# Substitutions in a Nanobody Against a Bacterial Transcriptional Repressor

A loop glutamate stands out on the surface of this target, a bacterial transcriptional repressor: all three binding loops (CDRs) of the starting nanobody make hydrogen bonds to it. Every structure and outcome here is computed, and none comes from a measurement.

Target sequence: MKMMTTAQLSDYLKAKGVRPSAQRIAILRYLMENPVHPTVEKIHEALVHDMPSLSLTTVYNTLNCLVAADCGVTMLTPDSRNAHFDFIEHPHAHTYCRSCGAIMDMELGGALSGDDCRGGFHVERVDVCYRGLCSDCYAKLN

Starting nanobody: DVQLVESGGGLVQPGGSLRLSCAASESAFGSGLVAWYRQGPGEQRELVAVIFSDGITMYADSVKGRFTISRDNAKNMVYLLMSNLRPEDTAVYYCNRMKGGPWGQGTQVTVSS

A model of the two together, with the target as the first chain:
Amino acid sequence: MKMMTTAQLSDYLKAKGVRPSAQRIAILRYLMENPVHPTVEKIHEALVHDMPSLSLTTVYNTLNCLVAADCGVTMLTPDSRNAHFDFIEHPHAHTYCRSCGAIMDMELGGALSGDDCRGGFHVERVDVCYRGLCSDCYAKLN
Amino acid sequence: DVQLVESGGGLVQPGGSLRLSCAASESAFGSGLVAWYRQGPGEQRELVAVIFSDGITMYADSVKGRFTISRDNAKNMVYLLMSNLRPEDTAVYYCNRMKGGPWGQGTQVTVSS
Repeated sequence: MKMMTTAQLSDYLKAKGVRPSAQRIAILRYLMENPVHPTVEKIHEALVHDMPSLSLTTVYNTLNCLVAADCGVTMLTPDSRNAHFDFIEHPHAHTYCRSCGAIMDMELGGALSGDDCRGGFHVERVDVCYRGLCSDCYAKLN
Repeated sequence: DVQLVESGGGLVQPGGSLRLSCAASESAFGSGLVAWYRQGPGEQRELVAVIFSDGITMYADSVKGRFTISRDNAKNMVYLLMSNLRPEDTAVYYCNRMKGGPWGQGTQVTVSS
């Protein structure tokens, strides 16, 4: 399956107010193509062979920039030590298993309607994370 | 697992127009990213157009300026307006999420004189 070109990703970043660079495009592409909720370290490991000058600091700063600019990237903090990142194609939830650390996508049942929150707060984004045990880990406890 | 259903294909002469429709069964999916793909005879499935959740659109170079992706959130629909069609646009057209998911049956577009 053919994916977005470098030029298309550059145009996307420009439309979001982010100056494109080879490193920013590569990191965004990795998130779009790999629905595995990677950490900074995983993204760096995946890209450093093709981009030897890429630092962990650059990856971290790029990810924060993409989140802040609303480029479809969100940070998931399922535990206190490791941030994970995801490109959000559509509103959905994440599950986090506290035993094995697995992060999975879960469809929302429509309970989070698009109406404004009460009190005049203008909602721009809702993030949902369910924390617990996956079925495999739960079965091991019984 | 949201199923998207394609429709609107047909036989059209070169230079003609068609509008394809992509129906989403759930309202949350209808506001998310939707991508159109096509698969010509003996070819790999290729990305044609994307509409992102924020309304930004992107197109393959081969269709830029001729195709327009749009959405109607009230109807939970995404459209692909194809103009100035060429024989090389002949394919089965699919809509899906960019990360994938179950493919629909698609809708056949045939451009022939």

Numbering runs sequentially along each chain, with no antibody scheme. The glutamate is target Glu89. Each variant is compared with the reference, the best design so far.

## F52V+D54E

What happens when F52V+D54E shrinks one CDR2 side chain and lengthens another? The variant is predicted to bind far worse. In the reference, binder Phe52 lies against target Met4 and Tyr12, while binder Asp54 forms a salt bridge with target Lys16. The variant cannot be placed reliably, and either lost packing or a displaced charge could be responsible.

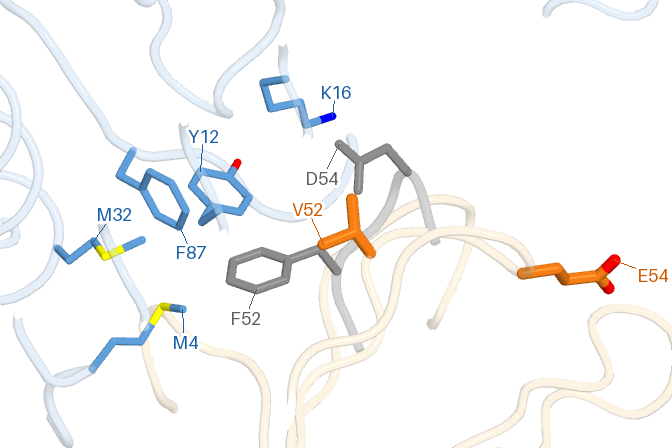
F52V+D54E, with old side chains gray, new ones orange, and target residues including Met4, Tyr12 and Lys16 blue. Each close-up shows one of several predicted models, with close polar atoms joined by dashes; some don't hold up in repeat predictions, and the text doesn't count them.

## S31G+K99G

How does the nanobody fare with glycines in CDR1 and CDR3, as in S31G+K99G? The pair is computed to be strongly unfavorable, leaving no dependable complex. Binder Ser31 only grazes target Pro91. Binder Lys99 does much more, lying along target Pro35, Phe87 and Glu89 and pairing with Asp86. Its removal is the likelier cause, though this variant cannot separate the two.

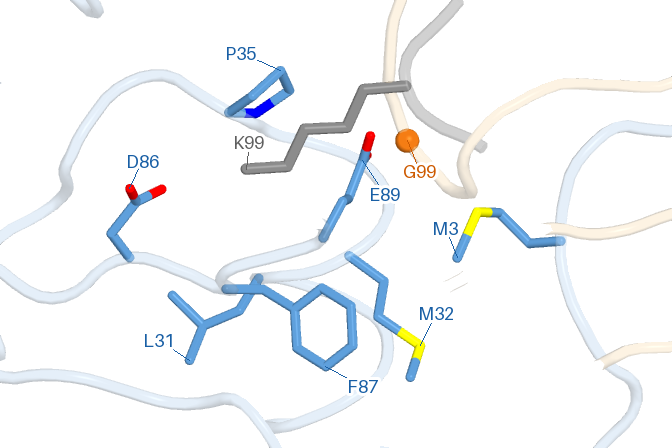
K99G beside target Pro35, Asp86, Phe87 and Glu89.

## K99S

What about K99S on its own? It is predicted to impair binding severely, again without a trustworthy placement. Serine has neither lysine's long hydrocarbon stem nor its charge, so in this otherwise unchanged loop, nothing seems to replace the packing and the salt bridge to target Asp86.

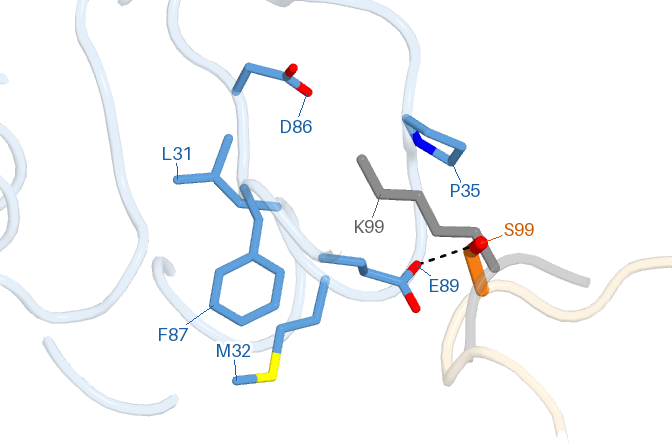
K99S near target Pro35, Asp86 and Glu89.

## L33A+F52M

Where does L33A+F52M, which keeps both positions nonpolar, lead? This variant is predicted to bind much worse, and its position on the target is uncertain. In the reference, CDR1 Leu33 rests on target Phe87 and Glu89. Alanine offers less surface, and methionine replaces the flat ring of binder Phe52 with a flexible chain. Shape may matter at either position.

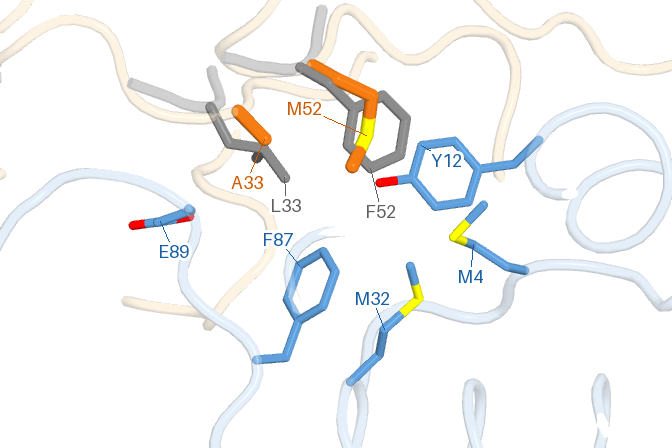
L33A+F52M among target Met4, Tyr12, Phe87 and Glu89.

## M58V

What does a shorter, branched side chain do in CDR2? M58V is predicted to improve binding and is carried into a new reference. Valine keeps methionine's contacts with target Met4, Gln8 and Tyr12, and binder framework Lys64 gains a salt bridge to target Asp11. A compact residue may let this edge of the nanobody settle better against the target helix.

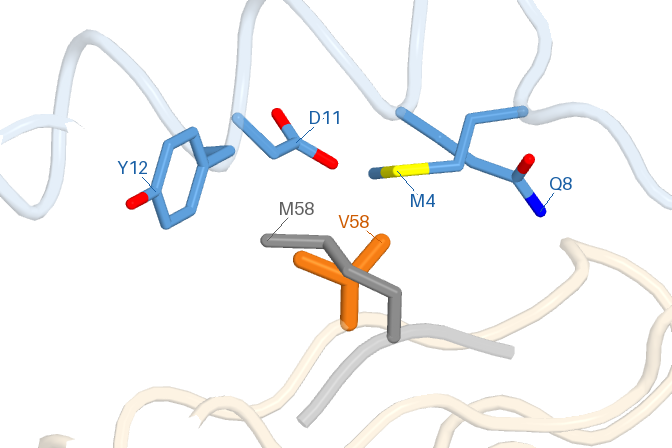
M58V facing target Met4, Gln8, Asp11 and Tyr12.

## D54W+I56G

What follows when D54W+I56G moves bulk within CDR2? The computed effect is highly unfavorable, with no reliable bound arrangement. Binder Asp54 sits near a like charge, target Asp70, but also pairs with target Lys16. Binder Ile56 covers target Tyr12, Ala15 and Lys16. Tryptophan cannot form the salt bridge and glycine has no side chain to pack, so both may contribute.

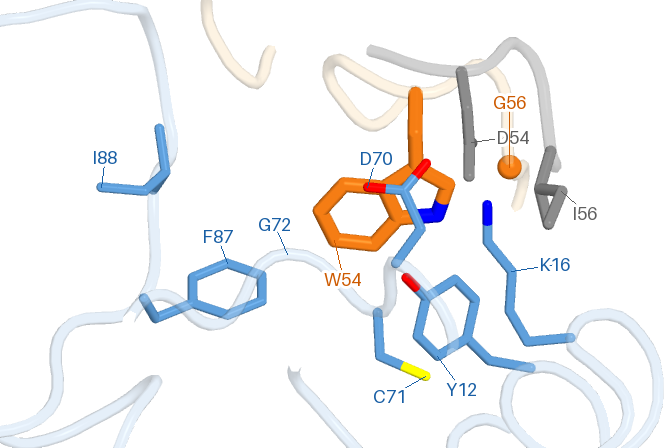
D54W+I56G with target Tyr12, Lys16 and Asp70.

## F52I+V58F

And if F52I+V58F relocates an aromatic ring? Predicted binding is far worse, and no clear complex emerges. In the reference, binder Phe52 touches target Met4, Tyr12 and Phe87, while binder Val58 meets Met4, Gln8 and Tyr12. Isoleucine may underfill the first space, or phenylalanine may crowd the second.

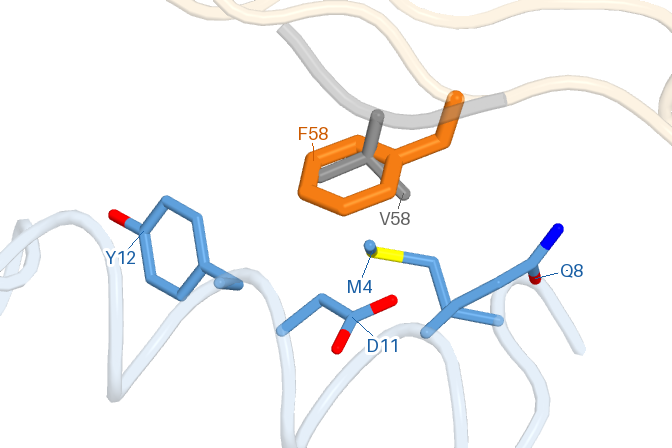
V58F against target Met4, Gln8 and Tyr12.

## V58I

What does one extra carbon do in V58I? The substitution is computed to be about neutral, so Val58 stays. Isoleucine keeps the contacts with target Met4, Gln8 and Tyr12 and reaches Asp11, while binder framework Tyr37 and Trp103 lose touch with target Lys2. Position 58 appears to accept either branched residue.

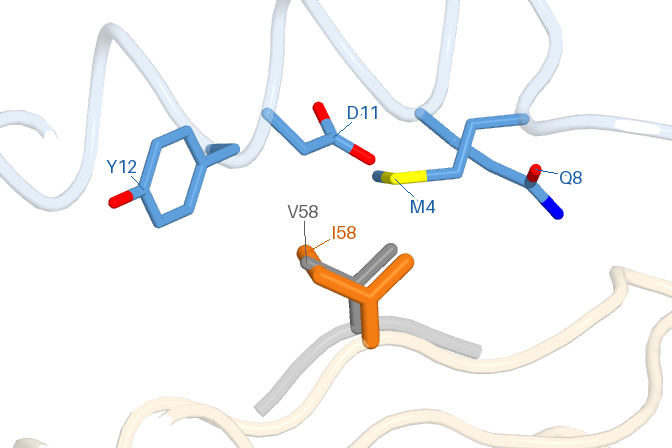
V58I beside target Met4, Gln8, Asp11 and Tyr12.

## A28S+F29G

How does CDR1 respond to A28S+F29G? Predicted binding is essentially unchanged, and the reference stands. Binder residue 28 goes from brushing target Gly110 and Ala111 to brushing Pro91 and Leu108. Binder residue 29 has no lasting target contact before or after, which probably explains why a whole ring can go.

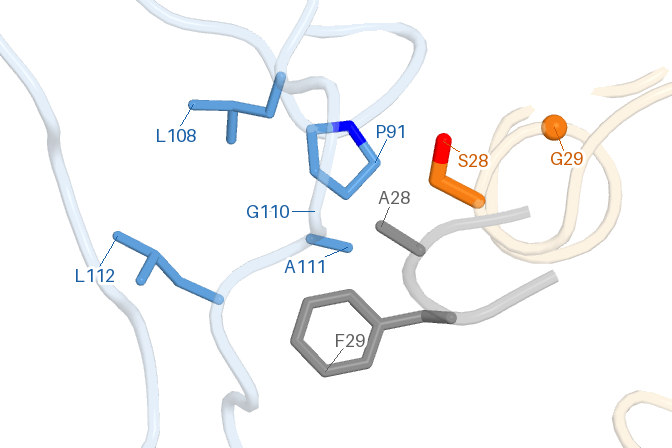
A28S+F29G near target Pro91, Leu108, Gly110 and Ala111.

## F29L+K99E

What comes of F29L+K99E, which includes a charge reversal? The pair is predicted to impair binding. Binder residue 29 still has no steady partner. Binder Glu99 keeps a backbone hydrogen bond to target Glu89 and adds a bond to His90, but loses Asp86, Pro35 and Phe87. It also brings negative charge close to Glu89, so repulsion plausibly adds to those losses.

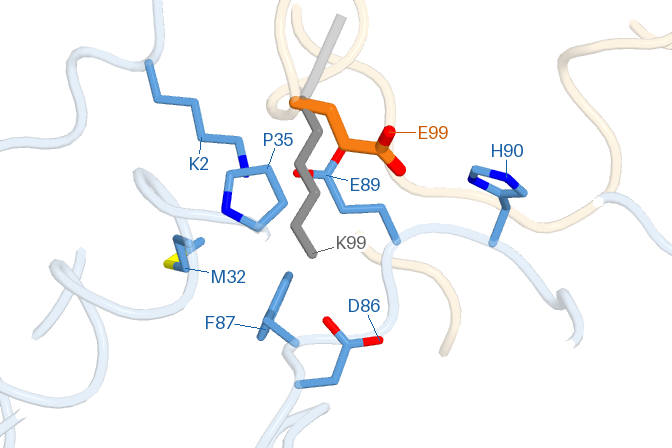
K99E among target Asp86, Glu89 and His90.

## G32P+K99T

What is the effect of G32P+K99T? It is computed to be very unfavorable. At binder position 32, proline skims target Glu89 and His90 just as glycine does. Binder Thr99 hydrogen-bonds to Glu89 but gives up lysine's other partners. Binder Arg97 gains a salt bridge to Glu89, while binder Met98 loses its backbone bond there. The shorter side chain or proline's rigidity could each be costly.

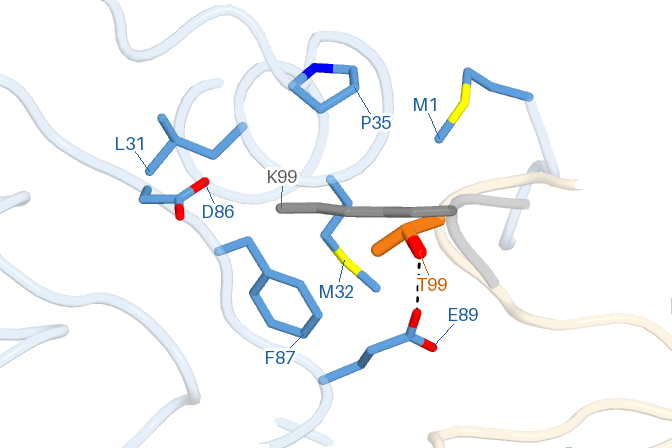
K99T with target Pro35, Asp86, Phe87 and Glu89.

## D54S

What happens when D54S alone removes a charge from CDR2? The variant is predicted to bind far worse. Serine makes only glancing contact with target Lys16, the salt bridge is gone, and binder Val58 comes away from target Tyr12. Pairing with Lys16 seems to be worth more than relieving any repulsion from target Asp70.

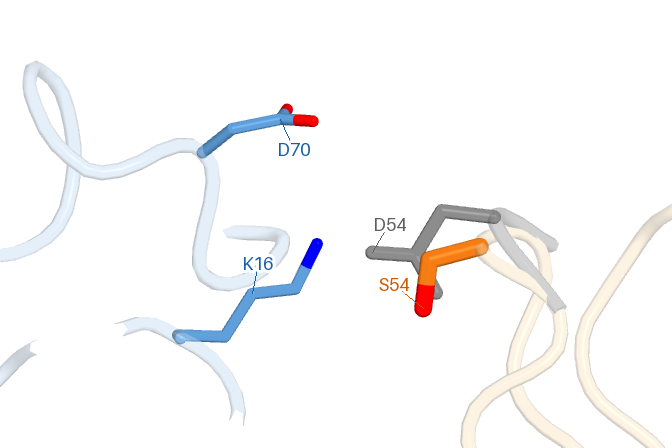
D54S with target Lys16 and Asp70.

## K99F+G100D

How do a ring and an acid suit CDR3? K99F+G100D is computed to be unfavorable. Binder Phe99 lies against target Met3, Met32 and Glu89 but cannot pair with Asp86. Binder Asp100, replacing a glycine that grazes target Lys2, puts a like charge beside Glu89. A new salt bridge from binder Arg97 to target Glu107 apparently does not compensate.

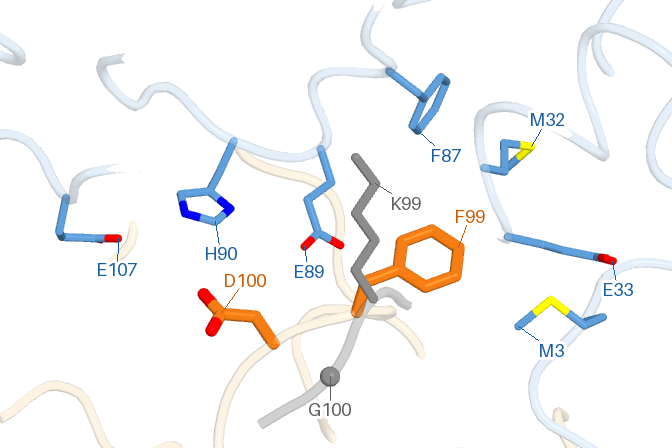
K99F+G100D near target Met3, Met32, Glu89 and Glu107.

## M98K

What does a positive charge do at position 98? M98K is predicted to impair binding greatly, leaving no convincing placement. In the reference, binder Met98 nestles against target Met3 and Met4, and its backbone bonds to Glu89. Lysine is similar in length, but burying its charge among methionines is probably expensive.

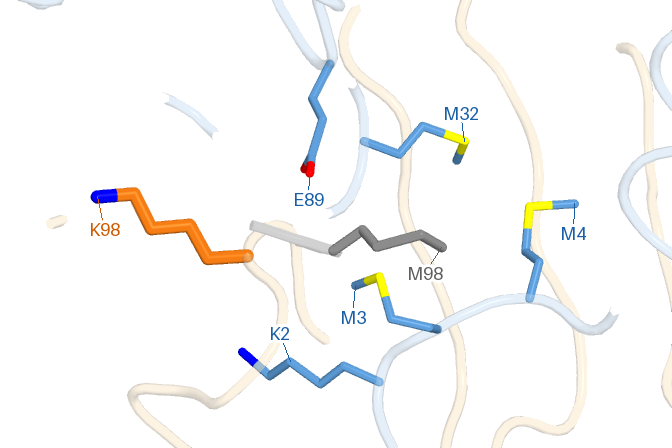
M98K laid onto the reference pose, with target Lys2, Met3, Met4 and Met32.

## L33Q

What if L33Q makes a CDR1 side chain polar? This variant is predicted to bind worse. Glutamine retains leucine's contacts with target Phe87 and Glu89 and even adds a hydrogen bond to the Ile88 backbone, while contacts near the target's N-terminus shuffle. These changes do not clearly explain the result; stripping water from an amide may cost more than the bond returns.

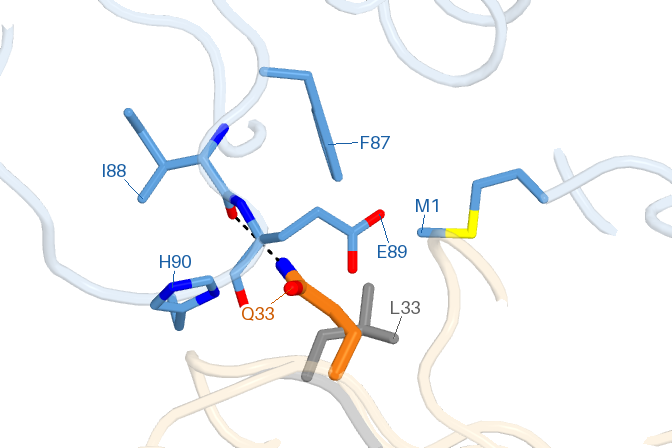
L33Q beside target Phe87, Ile88 and Glu89.

## M98Y+K99S

How does the combination M98Y+K99S fare in CDR3? It is computed to be favorable, and both substitutions enter the reference. Binder Tyr98 keeps methionine's contacts with target Met3 and Met4, extends to Met32, and hydrogen-bonds to the Met4 backbone. Binder Ser99 gives up the bridge to target Asp86 but bonds to Glu89 through both backbone and side chain. Elsewhere, binder Asp54 gains a hydrogen bond to target Tyr12.

K99S alone is predicted to be very damaging in the starting design, so its effect appears to depend on context. Tyrosine may anchor the loop enough to make lysine dispensable, although M98Y is never tested alone.

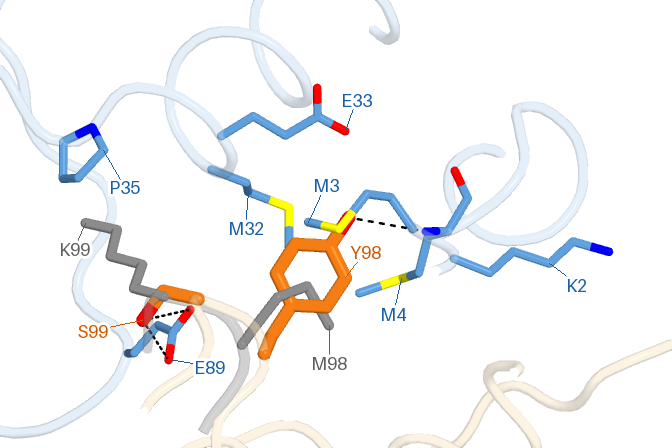
M98Y+K99S among target Met3, Met4, Met32 and Glu89.

## V50T+I56V

What do two modest CDR2 substitutions, V50T+I56V, add up to? They are predicted to improve binding, and the reference takes both. Binder Thr50 touches target Met4 as valine does, while binder Val56 keeps target Tyr12 and Ala15 but releases Lys16. Binder Val58 and Tyr98 gain contacts with target Asp11 and Lys2 respectively, and binder Tyr59 loses its backbone bond to target Gln8. A subtle reseating is plausible, but neither substitution can be credited separately.

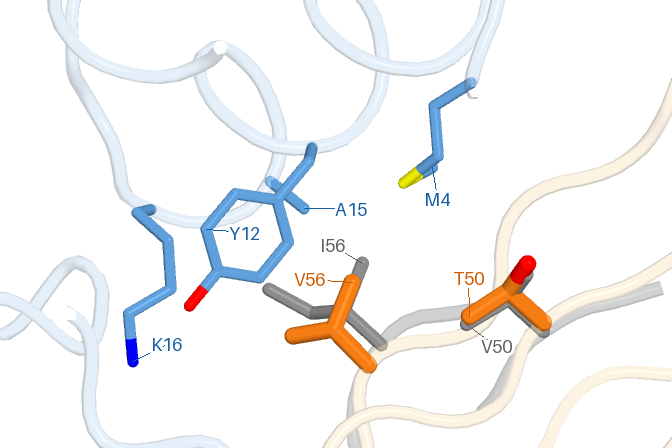
V50T+I56V facing target Met4, Tyr12, Ala15 and Lys16.

## D54M

How does a nonpolar chain serve at position 54? D54M is predicted to bind much worse. Binder Asp54 hydrogen-bonds to target Tyr12 and forms a salt bridge with Lys16, whereas methionine merely brushes target Asp70. As with serine, losing the carboxylate is the likely cause.

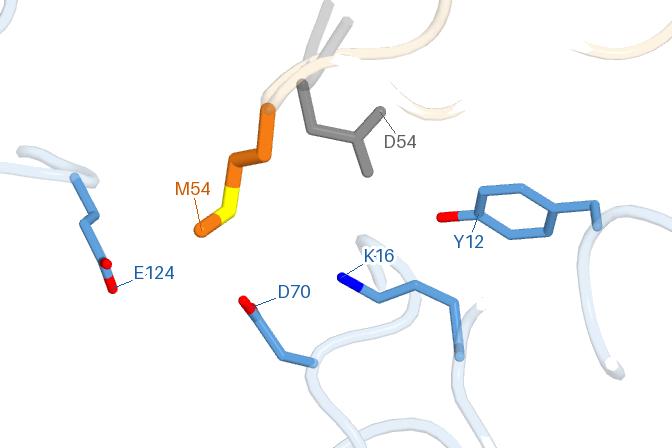
D54M near target Tyr12, Lys16 and Asp70.

## The resulting design and what the target wants

The best design carries V50T+I56V+M58V+M98Y+K99S. It is predicted to bind far better than the starting nanobody, with a confidently modelled interface.

Final sequence: DVQLVESGGGLVQPGGSLRLSCAASESAFGSGLVAWYRQGPGEQRELVATIFSDGVTVYADSVKGRFTISRDNAKNMVYLLMSNLRPEDTAVYYCNRYSGGPWGQGTQVTVSS

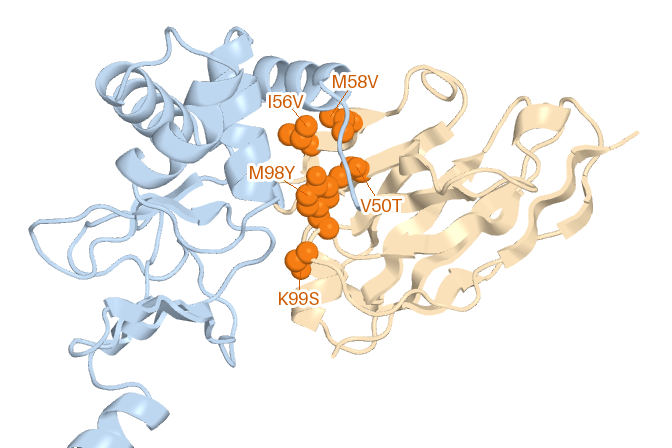
The whole final complex, with the target pale blue, the binder pale orange, and side chains that differ from the start as orange spheres.

Along the target helix bearing Tyr12 and Lys16, the predictions favor aspartate at binder position 54 and compact branched residues at 56 and 58, with binder Lys64 pairing with target Asp11. They favor keeping binder Phe52, which spans target Met4, Tyr12, Met32 and Phe87, although it is only ever replaced alongside another residue. Binder Thr50 adds cover for Met4.

At the loop around target Glu89, they favor nonpolar Leu33 on the binder and backbone hydrogen bonds from CDR1 and CDR3. The preferred CDR3 pair is Tyr98, lying among the target's methionines, with Ser99 bonding to Glu89. When binder position 98 is methionine, lysine is the best residue tried at 99.

The predictions argue against removing the binder's acid at 54, putting lysine at 98 or glutamine at 33, and, less cleanly, placing acids at 99 or 100 beside target Glu89.